The target is the DUF3168 domain-containing protein from Paracoccus.

Target sequence: MAHYRSTFRAAVRGALSADPHFLGVDVLKIWPGSIDDTALPVIGVLTPQEPSQRDSQTSVTRLTLLQVALRRKGGEGIEDQLDEDSHRIEAQVLTALRSPEVAVTLEDTSIVSHSQSRAYVGTLVMSFRVQTWQPEPTLS

Starting nanobody, numbered sequentially along its chain: EVQLVESGGGQVETGGSLRLSCQASGSLSGINTVAWFRQRPGKEREFVATISPEYGYITYGSSVKGRFTISRDNAKSTVYLQMNSLKPEDTAVYYCYARLRRYESWGQGTQVTVSS

Here is the predicted structure of the unmutated complex.
């Protein structure tokens, strides 16, 4: 049985992998610290942070940060392309994760572009808040 | 590198059905995406359907939604395209596409002809 955060990441990776907008994009399971330009474009899905607060003796409110990172090469239109990417990512994440028991909101979109080697390289990071209520884990 | 072999093409009357198969040379579990594209006479390749074999997520092109169904059989390393309610506009060469990490592969194509 997969941990709930693993389920979030898998759902988003699956939705993005099946989106024709991203067919030429490698959906990574691990976001490496350094990505060679020849490996672009790439998308990663991460859950790097999760504030938590106990809401009963047996239940915990989990405020999972889910981040989708995309990095691609392009020309002068790179920021417009990343805007289109961000629209698709938002729609896919909200559709894949929202349910009566899972609240999802987009909290931040970060776009940075600059010259690297012989092209513009753009990095898009979208940060979603995924709120759930989980049973407090036990060892039995 | 993934090798793809399509089969199941042929000739059918309007309203008929066909099932295309795309067999991969290895396990589907390592493949990010399998897709079907088609190329109609005189036109560019167009998207038909995708499946993420590991996760089971599916997307259809608007012109085929409701009529075509993509599915997989992981034991046979095969992805299927069930085509129902076929129209003459569906006449095309159908190509299987797979992506394994950064590597893309295309099949040779299989002809589908829908007669009026």
């Amino acid at each position: 049985m997969a941990h709930y955060r693993s389920t979030f990441r898998a759902a988003v990776r699956g939705a993005l992998s099946a989106d024709p907008h991203f067919l030429g994009v490698d959906v990574l399971k691990i976001w490496p610290g350094s990505i060679d330009d020849t490996a672009l474009p790439v998308i990663g899905v991460l859950t790097p942070q999760e504030p938590s607060q106990r809401d009963s003796q047996t239940s915990v409110t989990r405020l999972t940060l889910l981040q989708v990172a995309l990095r691609r090469k392009g020309g002068e239109g790179i920021e417009d392309q990343l805007d289109e990417d961000s629209h698709r990512i938002e729609a896919q994440v909200l559709t894949a994760l929202r349910s009566p028991e899972v609240a999802v909101t987009l909290e931040d979109t970060s776009i940075v572009s600059h010259s690297q080697s012989r092209a513009y390289v753009g990095t898009l990071v979208m940060s979603f808040r995924v709120q759930t209520w989980q049973p407090e884990p036990t060892l039995s | 590198e993934v090798q793809l072999v399509e089969s199941g093409g042929g000739q059918v009357e309007t309203g008929g059905s066909l099932r295309l198969s795309c067999q991969a040379s290895g396990s589907l579990s390592g493949i990010n995406t399998v897709a079907w594209f088609r190329q109609r006479p005189g036109k560019e390749r167009e998207f038909v359907a995708t499946i993420s074999p590991e996760y089971g997520y599916i997307t259809y092109g608007s012109s085929v939604k409701g009529r075509f169904t993509i599915s997989r059989d992981n034991a046979k390393s095969t992805v299927y395209l069930q085509m129902n309610s076929l129209k003459p506009e569906d006449t095309a060469v159908y190509y299987c596409y797979a992506r394994l990490r950064r590597y893309e592969s295309w099949g040779q194509g299989t002809q589908v002809t829908v007669s009026s």

None of the binders here was made or tested in a laboratory; every structure and every effect on binding is a computed prediction.

Q: The first variant carries two mutations, Y57R in CDR2 and R101H in CDR3. In which direction do they shift affinity for the target?

A: Downward; predicted affinity drops, and the starting design stays the current lead. Y57 lies against the target's A11, G14 and A15, while R101 only grazes the target's D26. In the variant, neither new side chain can be placed with confidence. Arginine probably suits position 57 poorly because it brings bulk and charge to a patch of small, uncharged residues, though R101H may share the blame.

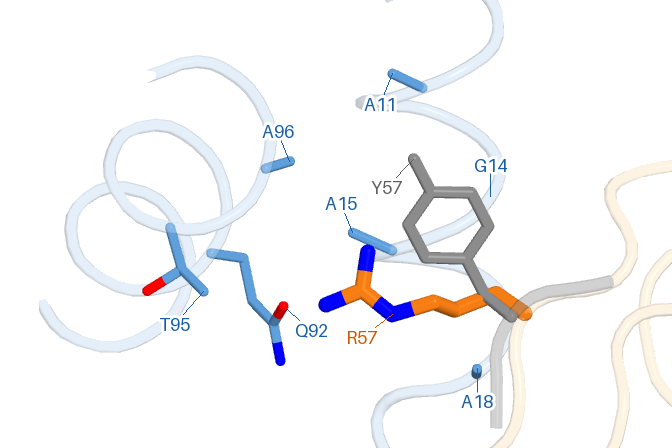
Close-up of Y57R near the target's A11, G14, A15 and A18, with the old side chain in gray, the new one in orange and the target's residues in blue. Here and below, any dashes link polar atoms that lie close in one sampled model; the text follows the consensus of the predictions, so the two can differ.

Q: Suppose the binder carries S52G in CDR2 with R99Y and R101Y in CDR3. How does it fare against the current lead?

A: Much worse, by prediction, so the lead is unchanged. R99 starts out packed along the target's G24, V25 and D26, and its side chain hydrogen-bonds to the backbone of V25. S52 and R101 make only slight contacts, S52 with G14, S17 and A18, and R101 with D26. The model gives no reliable position for any of the three replacements. One likely cost is the loss of two positive charges near the acidic D26, but the mutations are not separated here.

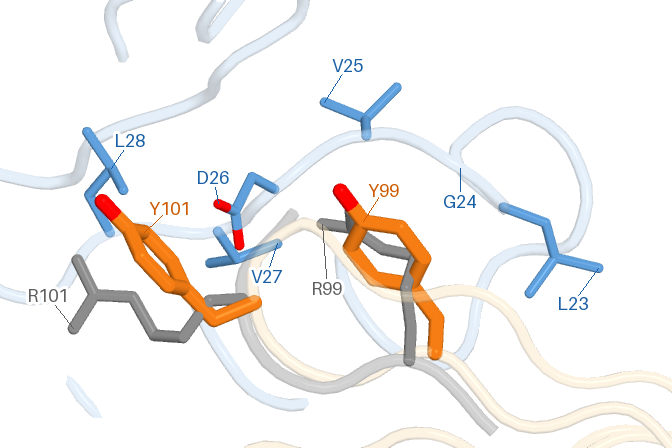
Close-up of R99Y and R101Y beside the target's L23, G24, V25, D26, V27 and L28.

Q: Rank the variant with Y57P, in CDR2, and R102H, in CDR3, against the current lead. Which is the stronger binder?

A: The current lead, by a wide predicted margin, and it keeps its place. Y57 covers the target's A11, G14 and A15; R102 has little more than a passing contact with D26. Both new residues are left without a trustworthy placement. Proline is rigid and may disturb the CDR2 strand around it, which would cost more than one side chain's contacts. That remains a guess, since R102H comes along too.

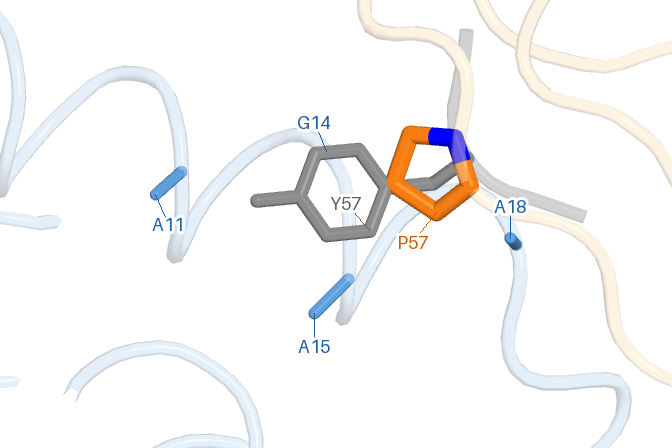
Close-up of Y57P near the target's A11, G14, A15 and A18.

Q: Three CDR2 mutations come together: S52A, Y55T and T59S. Do they compromise binding?

A: Yes, severely, according to the prediction; the starting design still leads. Y55 packs on the target's A10, R13 and G14. T59 packs on P20 and uses its side chain to hydrogen-bond to the backbone of A18, while S52 lightly touches G14, S17 and A18. No replacement settles into a dependable pose. Threonine is much smaller than tyrosine and has no ring, so lost surface at position 55 is a plausible contributor.

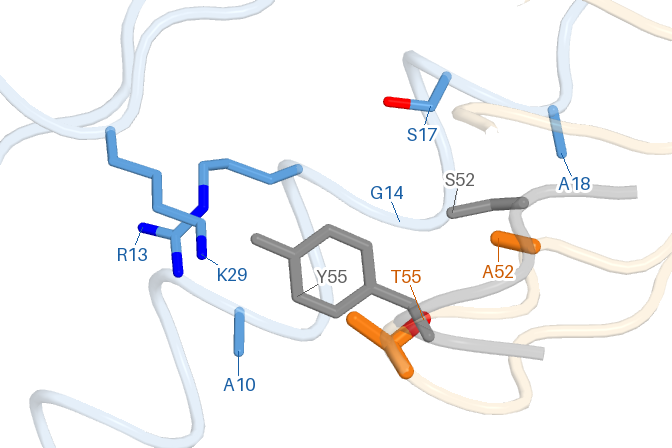
Close-up of S52A and Y55T near the target's A10, R13, G14, S17, A18 and K29.

Q: Now T50I in CDR2 joins R99F in CDR3. Which way does affinity move?

A: Upward; the variant is predicted to bind better and becomes the current lead. I50 gives up the hydrogen bond T50 made to the backbone of the target's A18, but still packs on A18 and L23. F99 likewise loses the hydrogen bond to V25's backbone and keeps its packing on G24, V25 and D26. Elsewhere, S52 gains a hydrogen bond to S17 and E54 a salt bridge with R13, while T33 and Y55 lose some packing. Isoleucine's greasier side chain probably suits A18 and L23, although the pair is judged as a whole.

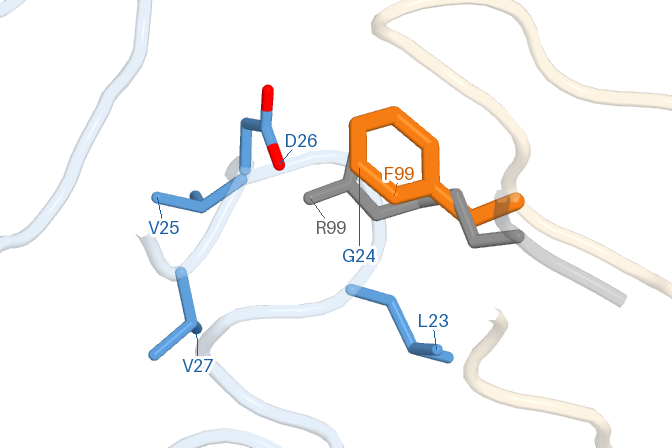
Close-up of R99F beside the target's L23, G24, V25, D26 and V27.

Q: How would the binder fare with I50R, E54M and Y57F, all in CDR2?

A: Far worse than the current lead, the model expects, so the lead holds. I50 sits on the target's A18 and L23, E54 forms a salt bridge with R13, and Y57 rests on A11 and G14. None of the new side chains is placed convincingly. I50R puts a charge where the target offers greasy surface, a likely problem, but the variant cannot show how much each mutation costs.

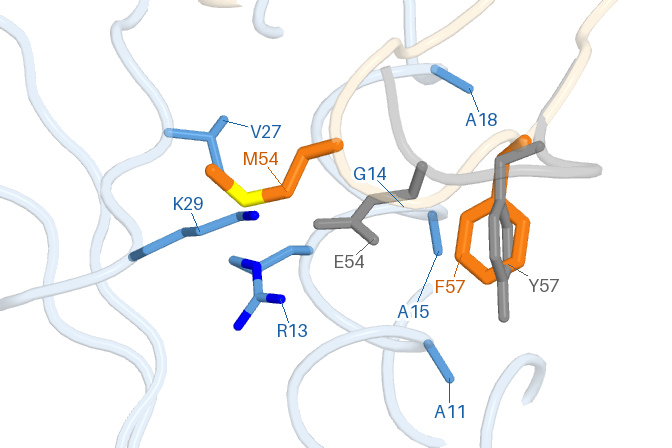
I50R's companions Y57F and E54M, with the variant laid onto the earlier design's pose, near the target's A11, R13, G14, A15, A18, V27 and K29.

Q: Rank a variant with Y57W and I58P in CDR2 and R102H in CDR3 against the current lead. Which binds more strongly?

A: The current lead, and the predicted gap is large; nothing is carried forward. Y57 packs on the target's A11 and G14, I58 just reaches A18, and R102 lies against A39. The positions of all three substitutes are uncertain. Tryptophan keeps an aromatic ring at 57 but is bulkier than tyrosine, and may be too large beside such small residues. The proline and the histidine could matter as well.

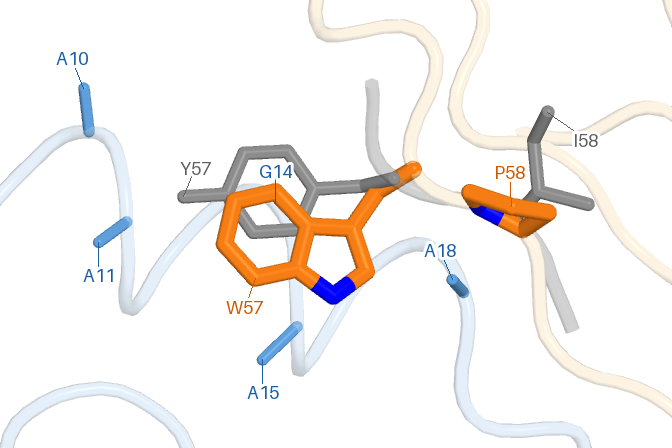
Close-up of Y57W and I58P near the target's A10, A11, G14, A15 and A18.

Q: A single mutation this time: P53I in CDR2. Does it compromise binding?

A: No, it is a predicted improvement, and the variant becomes the current lead. The contacts do not explain this simply. P53 has a slight contact with the target's S17, and I53 has no lasting one. Around it, Y55 regains packing on R13 and G14, while S52 loses its hydrogen bond to S17 and E54 its salt bridge with R13. The benefit may be indirect, through the shape of the loop.

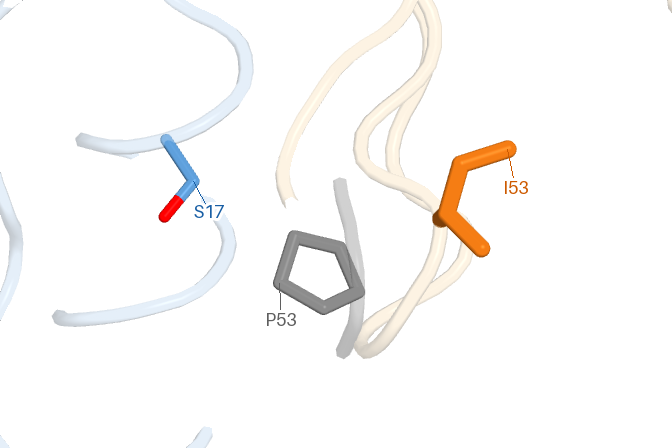
Close-up of P53I near the target's S17.

Q: S52W and Y55I are both in CDR2. In which direction do they move affinity?

A: Sharply downward, by prediction, and the current lead stays. S52 is a small residue packed on the target's S17, and Y55 spreads over A10, R13 and G14. Neither W52 nor I55 gets a reliable pose. Tryptophan is probably too big for the place serine fills, but the loss of the ring at position 55 cannot be ruled out as a cause.

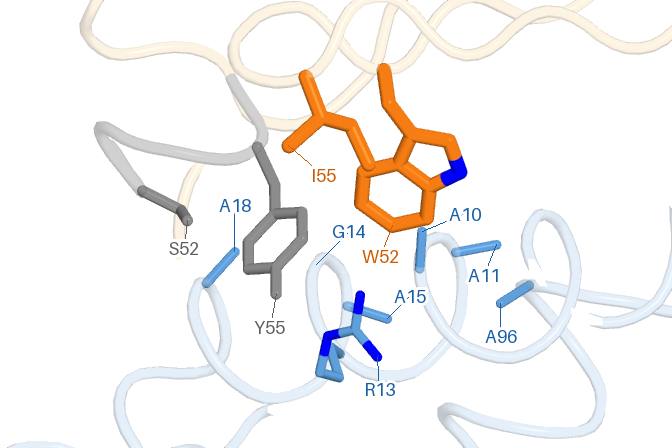
Close-up of S52W and Y55I near the target's A10, A11, R13, G14, A15, A18 and A96.

Q: If the binder carries F99R alone, in CDR3, how does it compare with the current lead?

A: About level, the prediction says, so the mutation is not carried forward. F99 packs on the target's G24, V25 and D26. R99 keeps the packing on G24, forms a salt bridge with D26, and hydrogen-bonds through its side chain to the backbone of L23 and V25. Polar and charged contacts seem to make up for the lost aromatic packing.

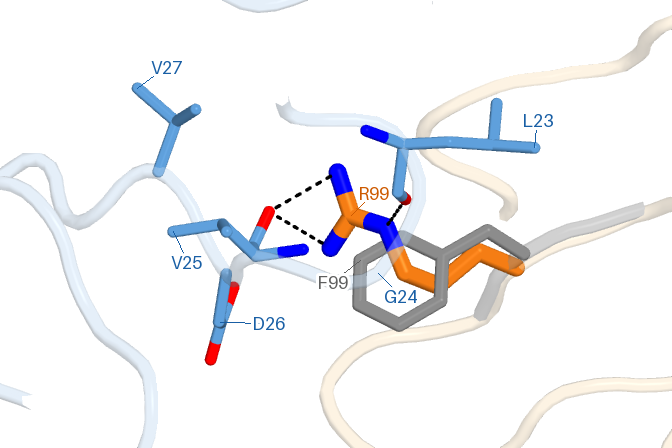
Close-up of F99R beside the target's L23, G24, V25, D26 and V27.

Q: Rank S52G in CDR2, together with Y97R and E104R in CDR3, against the current lead. Which comes out ahead?

A: The current lead, far ahead in the prediction, and it remains in place. S52 packs on the target's S17, Y97 packs on L23, and E104 makes a faint contact with G24. The model cannot settle any of the new residues. Y97R replaces a ring with a charge against greasy L23, which is a reasonable suspect among the three.

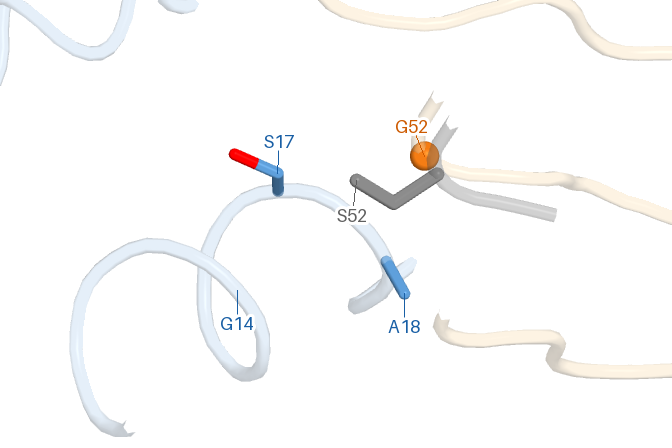
Close-up of S52G near the target's G14, S17 and A18.

Q: Does combining T33N in CDR1 with R101Y and R102W in CDR3 compromise binding?

A: Yes, heavily, by prediction; the lead does not change. T33's side chain hydrogen-bonds to the backbone of the target's S17, R102 packs on A39, and R101 hardly meets D26. All three replacements lack a confident placement. Two positive charges disappear from the side of the binder near D26, a possible cost, but the contacts alone don't account for so large a fall.

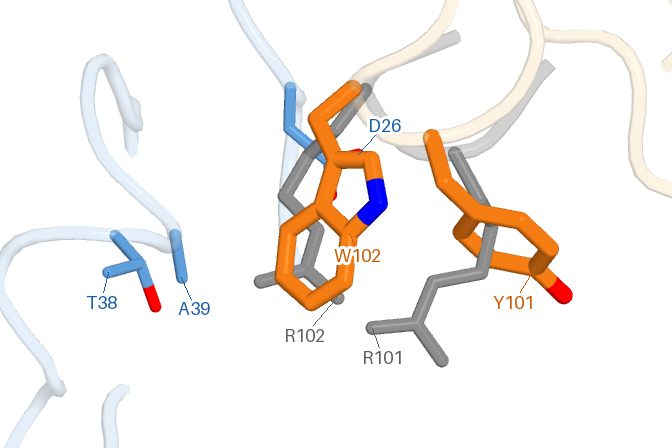
Close-up of R101Y and R102W near the target's D26, T38 and A39.

Q: Which way does affinity go with S52N, Y55N and I58P, all in CDR2?

A: Down, and by a lot, in the model's estimate, so the current lead survives. Y55 covers the target's A10, R13 and G14, S52 packs on S17, and I58 comes only marginally close to A18. None of the substitutes has a pose to rely on. Asparagine is small and polar and cannot replace tyrosine's broad ring, which probably hurts, with the other two mutations as possible accomplices.

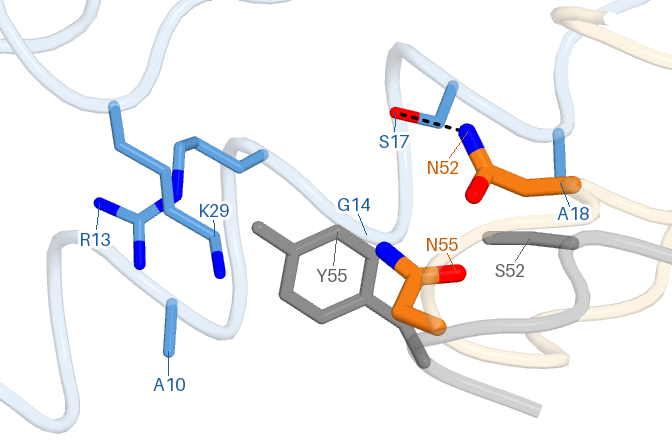
Close-up of S52N and Y55N near the target's A10, R13, G14, S17, A18 and K29.

Q: How would the binder fare with S29D in CDR1, I50T in CDR2 and R102L in CDR3?

A: Far worse than the current lead, according to the prediction, and it is set aside. Here the new contacts are visible. T50 still packs on the target's A18 but no longer on L23, L102 stays on A39 as R102 did, and position 29 has no steady contact before or after. T33 even gains packing on L23. Less greasy surface at position 50 fits the direction of the change, but not obviously its size.

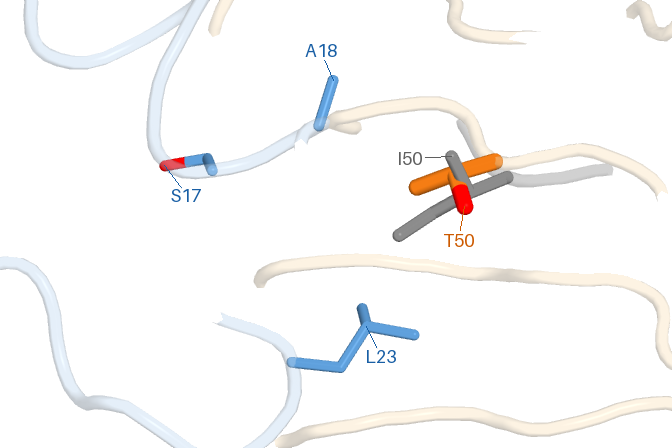
Close-up of I50T near the target's S17, A18 and L23.

Q: Rank S52T plus T59S, both in CDR2, against the current lead. Which binds more strongly?

A: The current lead is predicted to bind more strongly, and it stays. T52 keeps the packing on the target's S17 and adds A18. S59 packs on A18 but loses the side-chain hydrogen bond T59 made to that residue's backbone. Nearby, T33 loses its hydrogen bond to the backbone of S17, and Y55 its packing on R13 and G14. Even one extra methyl group at position 52 may crowd the neighbors, though T59S could be responsible instead.

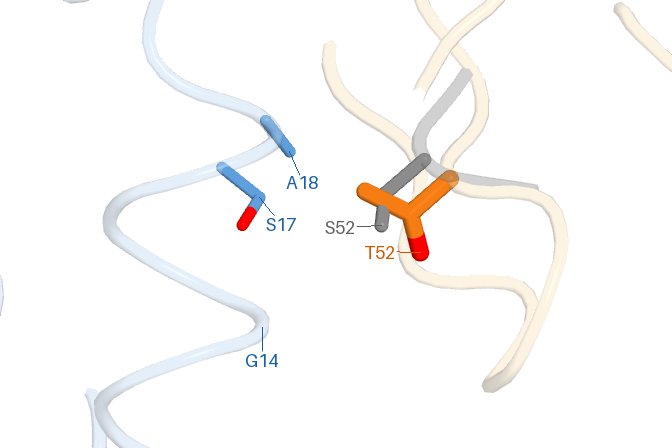
Close-up of S52T near the target's G14, S17 and A18.

Q: E54D and Y55F in CDR2 come with F99R in CDR3. Do they compromise binding?

A: No, the variant is predicted to be better and becomes the current lead. F55 leaves the target's A10 but packs on R13, G14, S17, V27 and K29, a wider spread than Y55 had. D54 merely brushes K29, where E54 had a salt bridge. R99 again pairs with D26 and hydrogen-bonds to the backbone of L23 and V25. S52 gains a hydrogen bond to S17, while T33, I50 and R102 each lose a contact. As F99R alone made little difference earlier, the wider packing of F55 is a likelier source of the gain, though not a proven one.

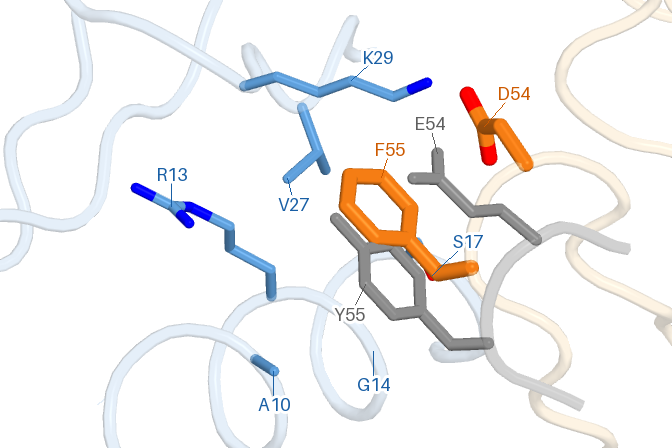
Close-up of E54D and Y55F near the target's A10, R13, G14, S17, V27 and K29.

Q: In which direction do I50F in CDR2 and Y97I and E104N in CDR3 shift affinity?

A: Strongly downward, by prediction, leaving the current lead as it was. I50 packs on the target's A18. Y97 packs on L23 and its side chain hydrogen-bonds to that residue's backbone, and E104 is barely in reach of G24. The new side chains have no well-defined positions. Isoleucine cannot make tyrosine's hydrogen bond, a likely loss at position 97, but I50F may also be too bulky.

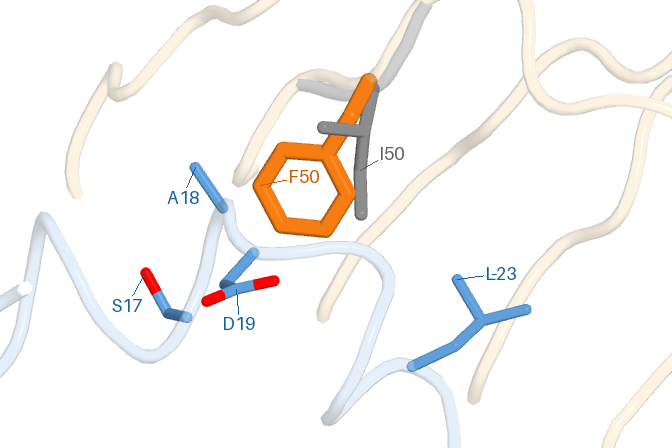
Close-up of I50F, with the variant laid onto the earlier design's pose, near the target's S17, A18, D19 and L23.

Q: How does the binder fare with T33V in CDR1 and I53L and Y57A in CDR2?

A: Better than the current lead, the model predicts, so it takes over. V33 packs on the target's L23, which T33 only skimmed. A57 keeps G14 but gives up A15, and L53, like I53, has no steady contact. I50 regains L23 and R102 regains A39. Valine's greasy side chain suits L23, which may be part of the gain; the three mutations are not tested apart.

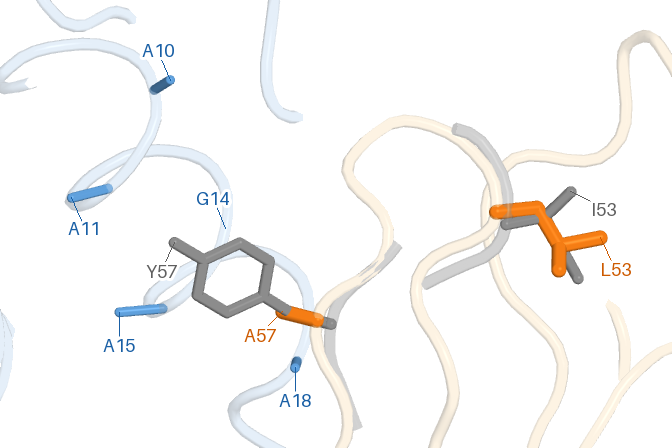
Close-up of I53L and Y57A near the target's A10, A11, G14, A15 and A18.

That variant is the best design overall, and it is predicted to bind far better than the starting nanobody. It differs from the start by T33V, T50I, P53L, E54D, Y55F and Y57A; position 99 is arginine again.

Final design: EVQLVESGGGQVETGGSLRLSCQASGSLSGINVVAWFRQRPGKEREFVAIISLDFGAITYGSSVKGRFTISRDNAKSTVYLQMNSLKPEDTAVYYCYARLRRYESWGQGTQVTVSS

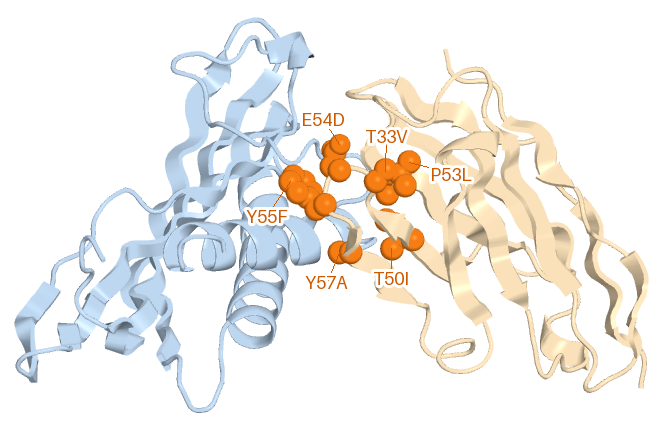
The whole final complex, with the target in pale blue, the binder in pale orange, and the side chains that differ from the start as orange spheres.

What does this target want from a binder? The predictions favor a greasy center around the target's L23 and A18. Binder positions 33 and 50 meet it best with valine and isoleucine, beside framework F37. At 50, arginine, threonine and phenylalanine all appear in variants that fare much worse. Y97 also belongs here, and both replacements tried, arginine and isoleucine, come in failing groups.

Position 55 favors a broad aromatic ring over R13, G14 and K29: phenylalanine arrives with a gain, while threonine, isoleucine and asparagine arrive with large losses. Position 52 favors serine, since every replacement tried, smaller or larger, belongs to a weaker variant. Keeping T59 also looks prudent, because its side chain holds the backbone of A18 and both variants with serine there do worse.

Position 57 faces small residues. Alanine is tolerated within an improved group, whereas arginine, proline, phenylalanine and tryptophan all come with losses. At 99, arginine and phenylalanine look interchangeable when swapped alone, but arginine offers D26 an opposite charge. D54 is a possible weak spot, as it lies near D26 with the same charge.

Avoid, then, charge against L23 and A18, bulk at 52, and proline at 57 or 58. Changes at 101 and 102 have only been seen in losing groups, so their own effects remain open.